# Mutating a nanobody against a Caldithrix response regulator

The target, a response regulator from Caldithrix sp. (possibly a single domain of it): MSTHKVLIVEDDDAFLPLIKLALRDFDFDIDVANGGNSALGKISENEYELVISDYRLPEVHGLDILKAAKQRNQECKAVLITAANADMLNTELENINLLGFIQKPLSPMELRRLVSIAF

The starting binder, a 120-residue nanobody: EVQLVESGGGLVQAGGSLRLSCAASGFTFSINSLYWYRQAPGKEREWVAAIDSDGFIMYADSVKGRFTISRDNSKNTVYLQMNSLKPEDTAVYYCNVALLVGGLFFQNYWGQGTQVTVSS

Structure prediction before any mutation:
Amino acid sequence: MSTHKVLIVEDDDAFLPLIKLALRDFDFDIDVANGGNSALGKISENEYELVISDYRLPEVHGLDILKAAKQRNQECKAVLITAANADMLNTELENINLLGFIQKPLSPMELRRLVSIAF
Amino acid sequence: EVQLVESGGGLVQAGGSLRLSCAASGFTFSINSLYWYRQAPGKEREWVAAIDSDGFIMYADSVKGRFTISRDNSKNTVYLQMNSLKPEDTAVYYCNVALLVGGLFFQNYWGQGTQVTVSS
């Protein structure tokens, strides 16, 4: 049985330990990218079933990373993490398999819930 | 309207204990996870403890074994029992819930916070 391949994209390691704690019970093969360019590089070489990314990254928008991951694997699902409130987000989300947004600081139980629906 | 009201903070000597309470309203308490965070002066707000609707619990490493989170669904209240307090635990403690808004977005809601000060 295949292990699910997951990409975590963040340029600040502030929530990586919480993400790993939230996902510890899943059979995931996790890659970590410390920025948007690193993430695009990993996507060029790998197919991911789940991307967990900051919504706003320096120089690369999180949505562009998700679009690239979906082009590589059309079944790729996504969780976006943002400092913004819900009413401040633009709504160009229909082109990706978005499981949801989680407002910072990260809520590990809600991340577990979103991932468990998909996996 | 979501409301979270913390109480129970105060000044305590190192080694002492405090019990924080958070009374919640404006959402369905029993089906949501509840959180405690804290923020020391000049630092970012950090996660302390979480309890989900089924009673599954997680703690930050820095408080594990000293702090106990619990909930009482009949009172819509989440608690934090803090034992063996250290000066490093000095912070404003916040009660938190993340609620689903618009079908896809977990948005954080916070209480006003309660100050905990641990003297050496």
């Amino acid at each position: 049985m295949s292990t699910h391949k997951v990409l975590i994209v963040e340029d600040d390691d502030a929530f990586l330990p919480l993400i790993k704690l939230a996902l510890r019970d899943f059979d995931f093969d996790i890659d970590v990218a410390n920025g948007g360019n690193s993430a695009l590089g990993k996507i060029s070489e790998n197919e991911y079933e789940l991307v967990i990314s900051d919504y706003r990254l320096p120089e690369v928008h999180g949505l562009d990373i998700l679009k690239a991951a979906k082009q590589r694997n059309q079944e790729c699902k996504a969780v976006l993490i943002t400092a913004a409130n819900a009413d401040m987000l633009n709504t160009e989300l229909e082109n990706i398999n978005l499981l949801g947004f989680i407002q910072k600081p990260l809520s590990p139980m809600e991340l577990r819930r979103l991932v468990s629906i998909a996996f | 309207e979501v409301q979270l009201v913390e109480s129970g903070g105060g000044l305590v000597q190192a080694g002492g204990s405090l019990r924080l309470s958070c009374a919640a309203s404006g959402f369905t308490f029993s089906i949501n996870s509840l959180y405690w965070y804290r923020q020391a002066p000049g630092k970012e707000r950090e996660w302390v403890a979480a309890i989900d609707s089924d009673g599954f619990i997680m703690y930050a490493d820095s408080v594990k074994g000293r702090f106990t989170i619990s909930r009482d669904n009949s009172k819509n209240t989440v608690y934090l029992q803090m034992n063996s307090l250290k000066p490093e635990d000095t912070a404003v403690y916040y009660c938190n819930v993340a609620l689903l808004v618009g079908g896809l977005f977990f948005q954080n809601y916070w209480g006003q916070g309660t100050q905990v000060t641990v003297s050496s």

The site spanned the target's G100–Q103 strand, the following loop, and the helix carrying M109 and E110, with L21 and N85–L89 on the flanks. The nanobody's CDR3 paired backbones with the strand, while CDR1 and CDR2 gathered around target M109. Numbering is sequential along each chain, rather than by an antibody scheme.

Every structure and binding effect here was computed, not measured. Each candidate was built from, and compared with, the best design so far, called the reference.

## 1. F56→Y + A98→S

F56→Y + A98→S left predicted affinity about level. In CDR2, Y56 still touched target M109 and R112 and added hydrogen bonds to R24 and D25. In CDR3, S98 bonded to target S107. These bonds may have merely replaced ones to water.

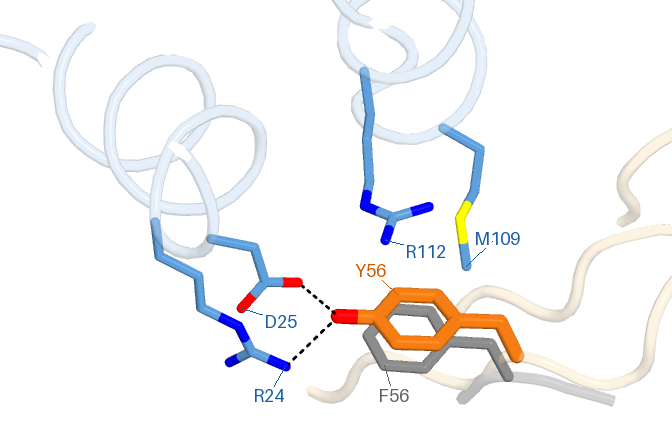
F56→Y near target R24, D25, M109 and R112, with the old side chain gray, the new orange and the target blue. In every panel, a dashed line is a polar contact in that particular model; a bond that most other predictions lack is treated as absent in the text.

## 2. S33→R + Y35→R

S33→R + Y35→R was far inferior by the score. No reliable binding arrangement emerged. Both original CDR1 residues had touched target M109, and Y35 had hydrogen-bonded to its backbone and to E110. Two bulky arginines may have crowded this spot.

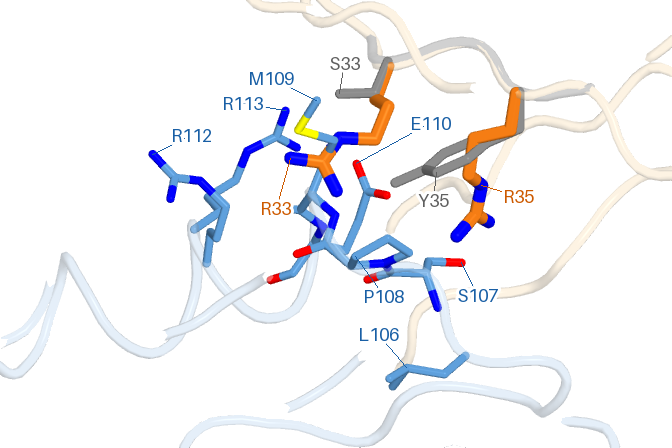
S33→R + Y35→R laid onto the reference pose, near target S107–E110.

## 3. S33→M + M58→F

With S33→M + M58→F, predicted affinity decreased sharply. M33 kept its contact with target M109, but CDR2's F58 lost target L21 and P108. Binder Y35, A50 and D52 also stopped packing against M109, suggesting that the added bulk disturbed the whole cluster.

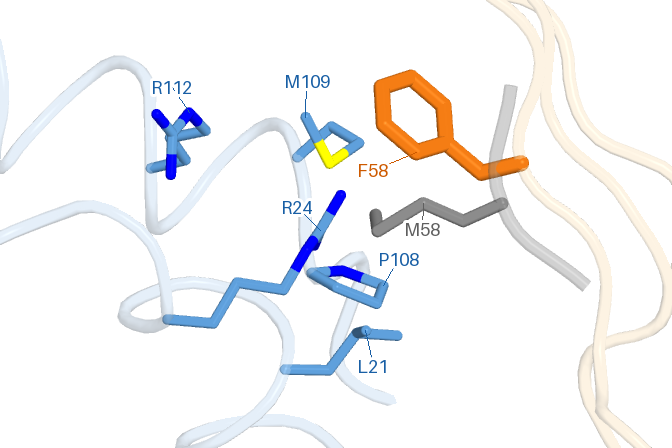
M58→F beside target L21, P108 and M109.

## 4. A98→S + Q107→T

A98→S + Q107→T proved inferior by the score. CDR3's Q107 had rested on target N85 and hydrogen-bonded to the A86 backbone; the shorter threonine did neither, and binder F105 lost target Q103. Since S98 was tolerated in candidate 1, threonine was the likelier cause.

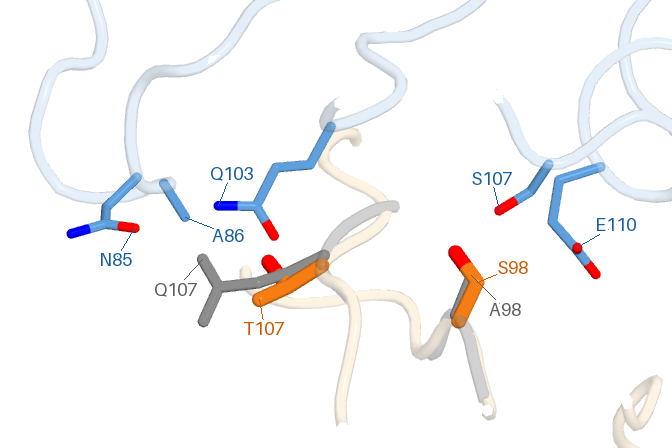
A98→S + Q107→T with target N85, A86, S107 and E110.

## 5. Y35→W + V101→L

Y35→W + V101→L brought a large decrease in predicted affinity. The complex could not be modelled with confidence. Tryptophan may have been too broad for Y35's place against target S107–E110, though enlarging CDR3's V101 beside target A86 could also have contributed.

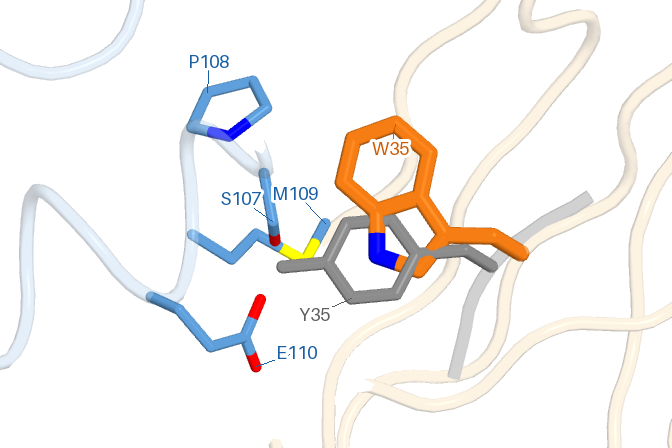
Y35→W against target S107, P108, M109 and E110.

## 6. A98→L + F105→P

By the score, A98→L + F105→P was far inferior. Its placement on the target was uncertain. CDR3's F105 had nestled among target T82, N85, A86, L89, F101 and Q103. Proline removed that ring and may have distorted the neighboring backbone pairing, while L98 possibly crowded target E110.

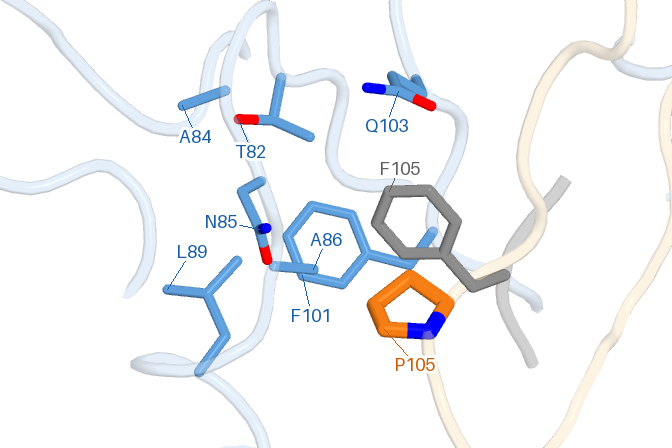
F105→P among target T82, N85, A86, L89 and F101.

## 7. M58→L + L104→I

Predicted affinity increased with M58→L + L104→I, which became the reference. L58 retained target L21 and M109 but lost P108. In CDR3, I104 preserved the backbone bond to target F101 and traded contact with G100 for L89 and F101, while binder F105 gained target M88. Closer hydrophobic packing plausibly helped, though neither mutation was tested alone.

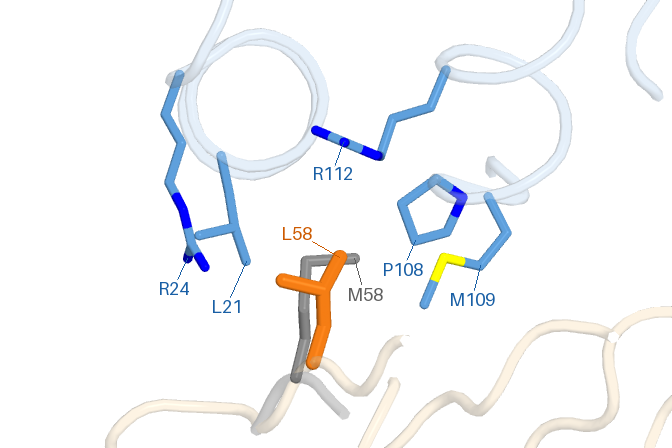
M58→L near target L21, P108 and M109.

## 8. A50→L + G102→I

A50→L + G102→I decreased predicted affinity. CDR3's new isoleucine reached target A86, and CDR2's L50 touched M109 as alanine had. However, binder L58 lost target M109, Y35 stopped packing against E110, and framework Y37 lost its bond to the target L106 backbone. The larger L50 may have displaced its neighbors.

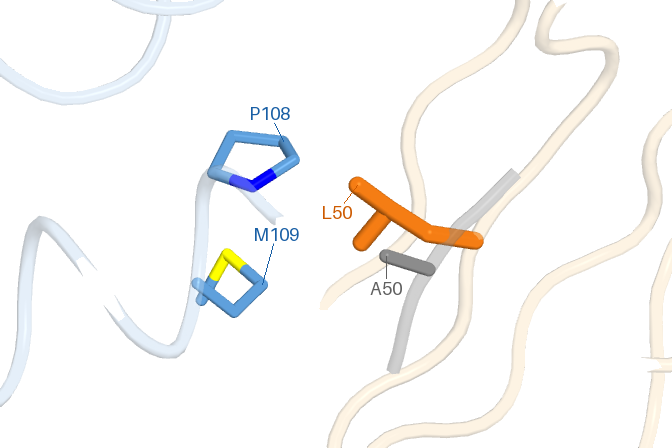
A50→L next to target P108 and M109.

## 9. G102→R + F106→Y

G102→R + F106→Y was superior by the score and was carried forward. Glycine had only grazed target L89; arginine lay against it and formed a salt bridge with E94. Binder Y106 preserved phenylalanine's backbone bonds to target F101 and Q103 and its contacts with I102, E110 and L114. The new charge pair offered the clearest explanation, although tyrosine could have contributed.

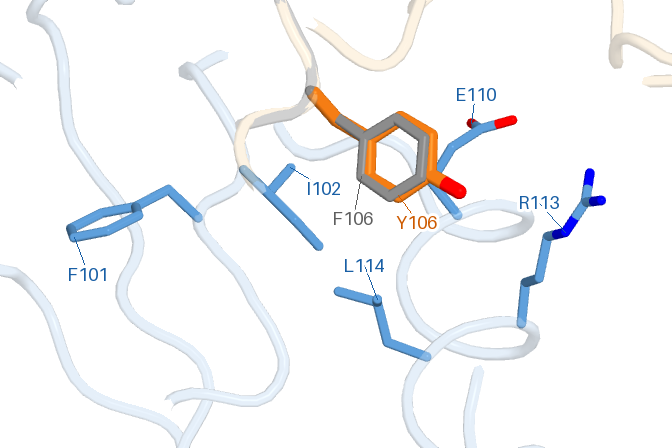
F106→Y with target F101, I102, E110 and L114.

## 10. Y35→L + N108→Q

Y35→L + N108→Q scored much like the reference, which stayed. L35 gave up tyrosine's hydrogen bonds and scarcely reached the target. CDR3's Q108 kept bonds to target Q103 and P105 but lost K104 and S107. Binder W47 and L58 gained target P108, and Y37 bonded to the P105 backbone, perhaps compensating.

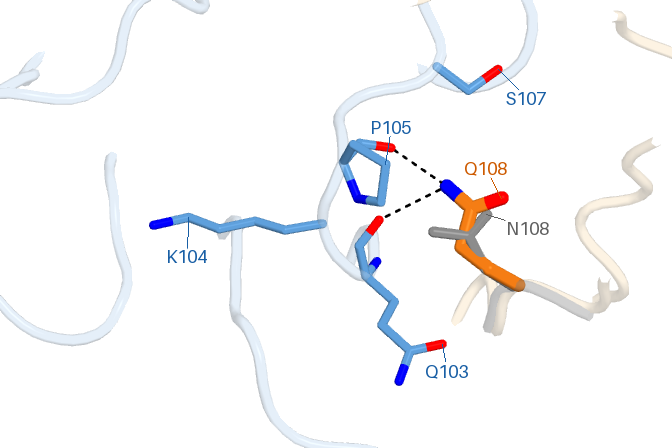
N108→Q alongside target Q103, K104, P105 and S107.

## 11. F105→I + Y106→F

Predicted affinity decreased steeply for F105→I + Y106→F. Isoleucine held target A86, L89 and F101 but lost T82, N85, M88 and Q103, and neighboring CDR3 residues shed contacts too. F106 matched tyrosine's contacts and had served in earlier references, so suspicion fell on losing the ring at 105.

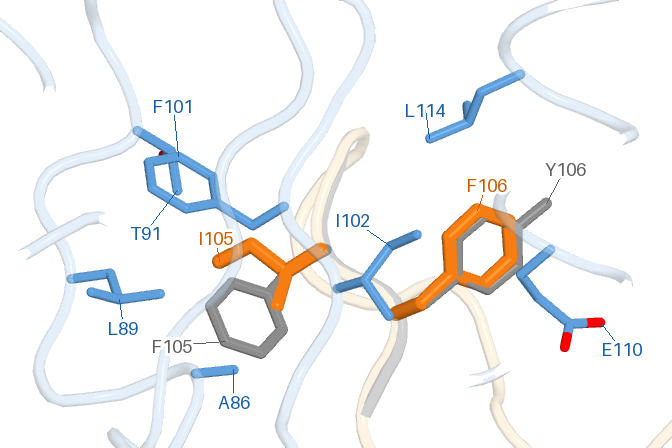
F105→I + Y106→F among target A86, L89, F101, I102 and L114.

## 12. Y35→K + F56→D

Y35→K + F56→D increased predicted affinity and became the reference. K35 surrendered tyrosine's contacts with target P108 and M109 but formed a salt bridge with E110. D56 hardly touched the target, while framework Y37 and W47 gained contacts with target S107. Slender lysine may have supplied charge without the bulk of arginine or tryptophan, though D56's share remained unknown.

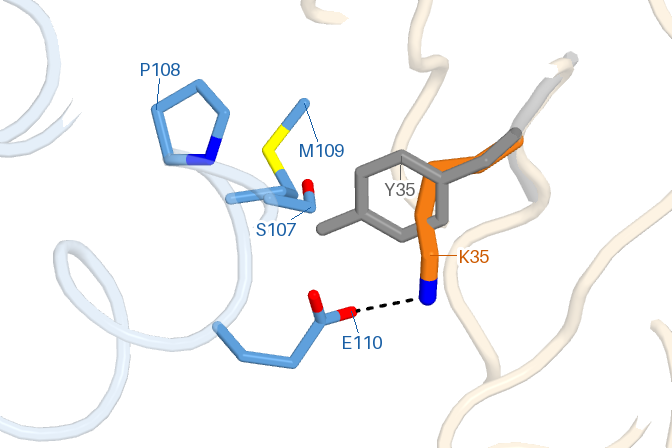
Y35→K facing target S107, P108, M109 and E110.

## 13. I51→H + D56→N

I51→H + D56→N made no appreciable difference by the score, and neither was kept. Both CDR2 positions only brushed target M109 before and after, with N56 also skimming R112. A negative charge at 56 therefore seemed dispensable.

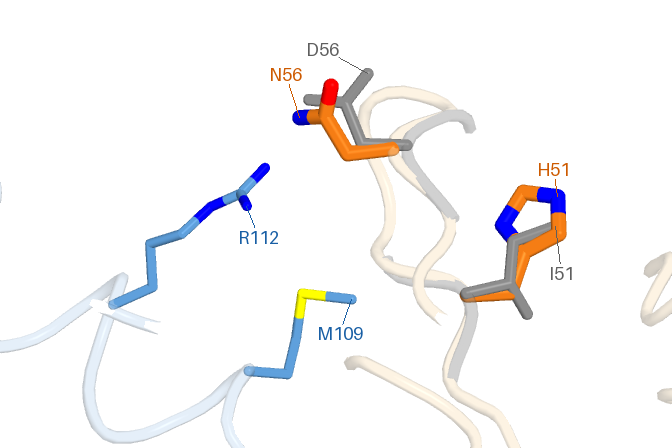
I51→H + D56→N near target M109 and R112.

## 14. L58→N + Y59→F

L58→N + Y59→F came out inferior by the score. Binder L58 now sat against target P108, M109 and R112, where the polar asparagine made only glancing contact. F59 lost tyrosine's faint touch on target L21, and binder R102's salt bridge disappeared. Poorer hydrophobic packing at 58 was a plausible cause.

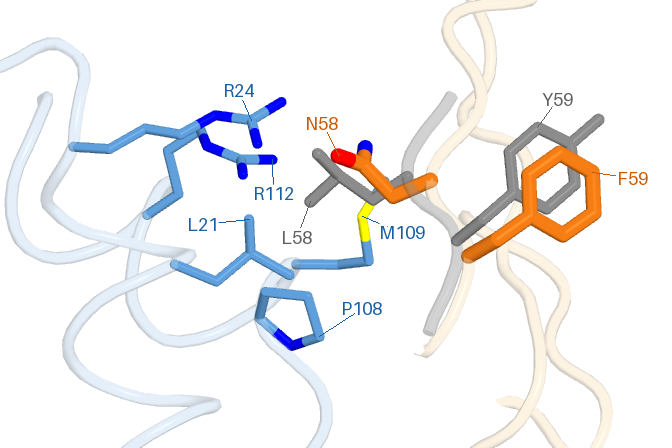
L58→N + Y59→F beside target L21, P108, M109 and R112.

## 15. D52→A + N108→E

A large decrease in predicted affinity followed D52→A + N108→E. CDR2's A52 still touched target M109, but E108 lost asparagine's side-chain bonds to the target Q103 and K104 backbone. Glutamate cannot donate such bonds, whereas the tolerated glutamine could, which may explain the result. Binder R102's salt bridge also vanished, although D56 gained one with target R112.

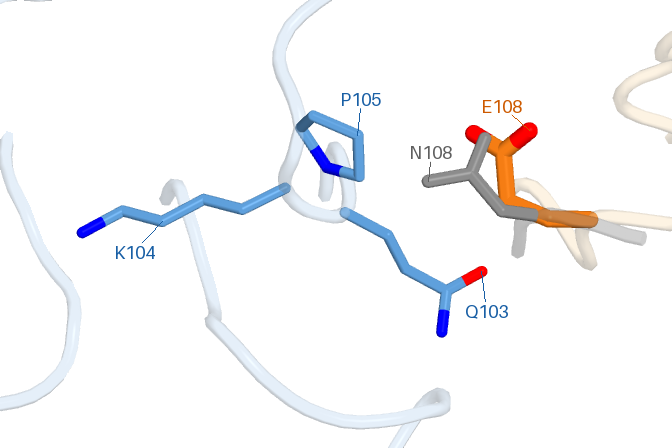
N108→E by target Q103, K104 and P105.

## 16. D56→N + L58→Q

D56→N + L58→Q was markedly inferior by the score. N56 remained peripheral, while Q58 kept only target M109, losing P108 and R112. Binder Y37 and W47 also lost target S107. With N56 tolerated in candidate 13, the polar residue at 58 was probably responsible.

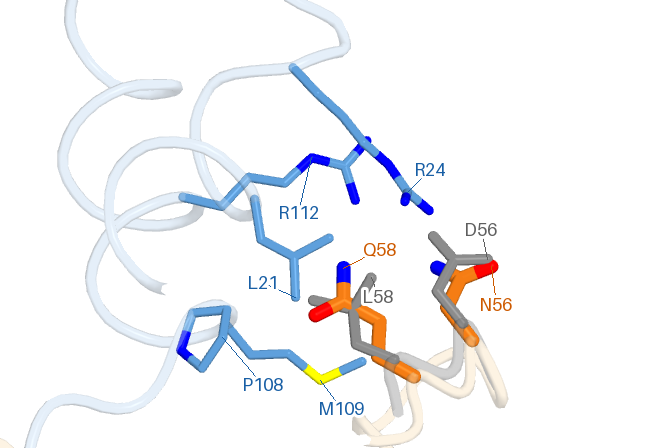
D56→N + L58→Q near target P108, M109 and R112.

## The final design

Candidate 12 was the overall best, with a confidently modelled interface and far higher predicted affinity than the start. It carried Y35→K + F56→D + M58→L + G102→R + L104→I + F106→Y.

Its sequence: EVQLVESGGGLVQAGGSLRLSCAASGFTFSINSLKWYRQAPGKEREWVAAIDSDGDILYADSVKGRFTISRDNSKNTVYLQMNSLKPEDTAVYYCNVALLVRGIFYQNYWGQGTQVTVSS

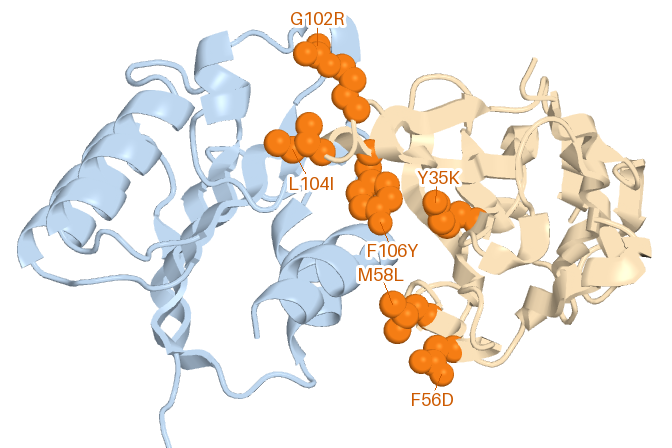
The whole final complex, target pale blue and binder pale orange, with changed side chains as orange spheres.

## What this target wants

The predictions favor a CDR3 that pairs its backbone with target F101 and Q103. On the binder, that means isoleucine at 104, phenylalanine at 105 against the target's T82–L89 patch, and an aromatic ring at 106 against target I102 and L114. Glutamine at 107 and an amide at 108 supply hydrogen bonds to the target backbone, while framework Y37, W47 and W110 cover target P105–P108.

The best design also set binder K35 against target E110 and R102 against target E94, with leucine at 58 against target M109. Position 56 appeared permissive.

The predictions disfavor extra bulk at binder positions 33, 35 and 50, aromatic or polar replacements at 58, losing the ring at 105, shortening 107, and an acid at 108. All mutations came in pairs, so these individual preferences remain inferences.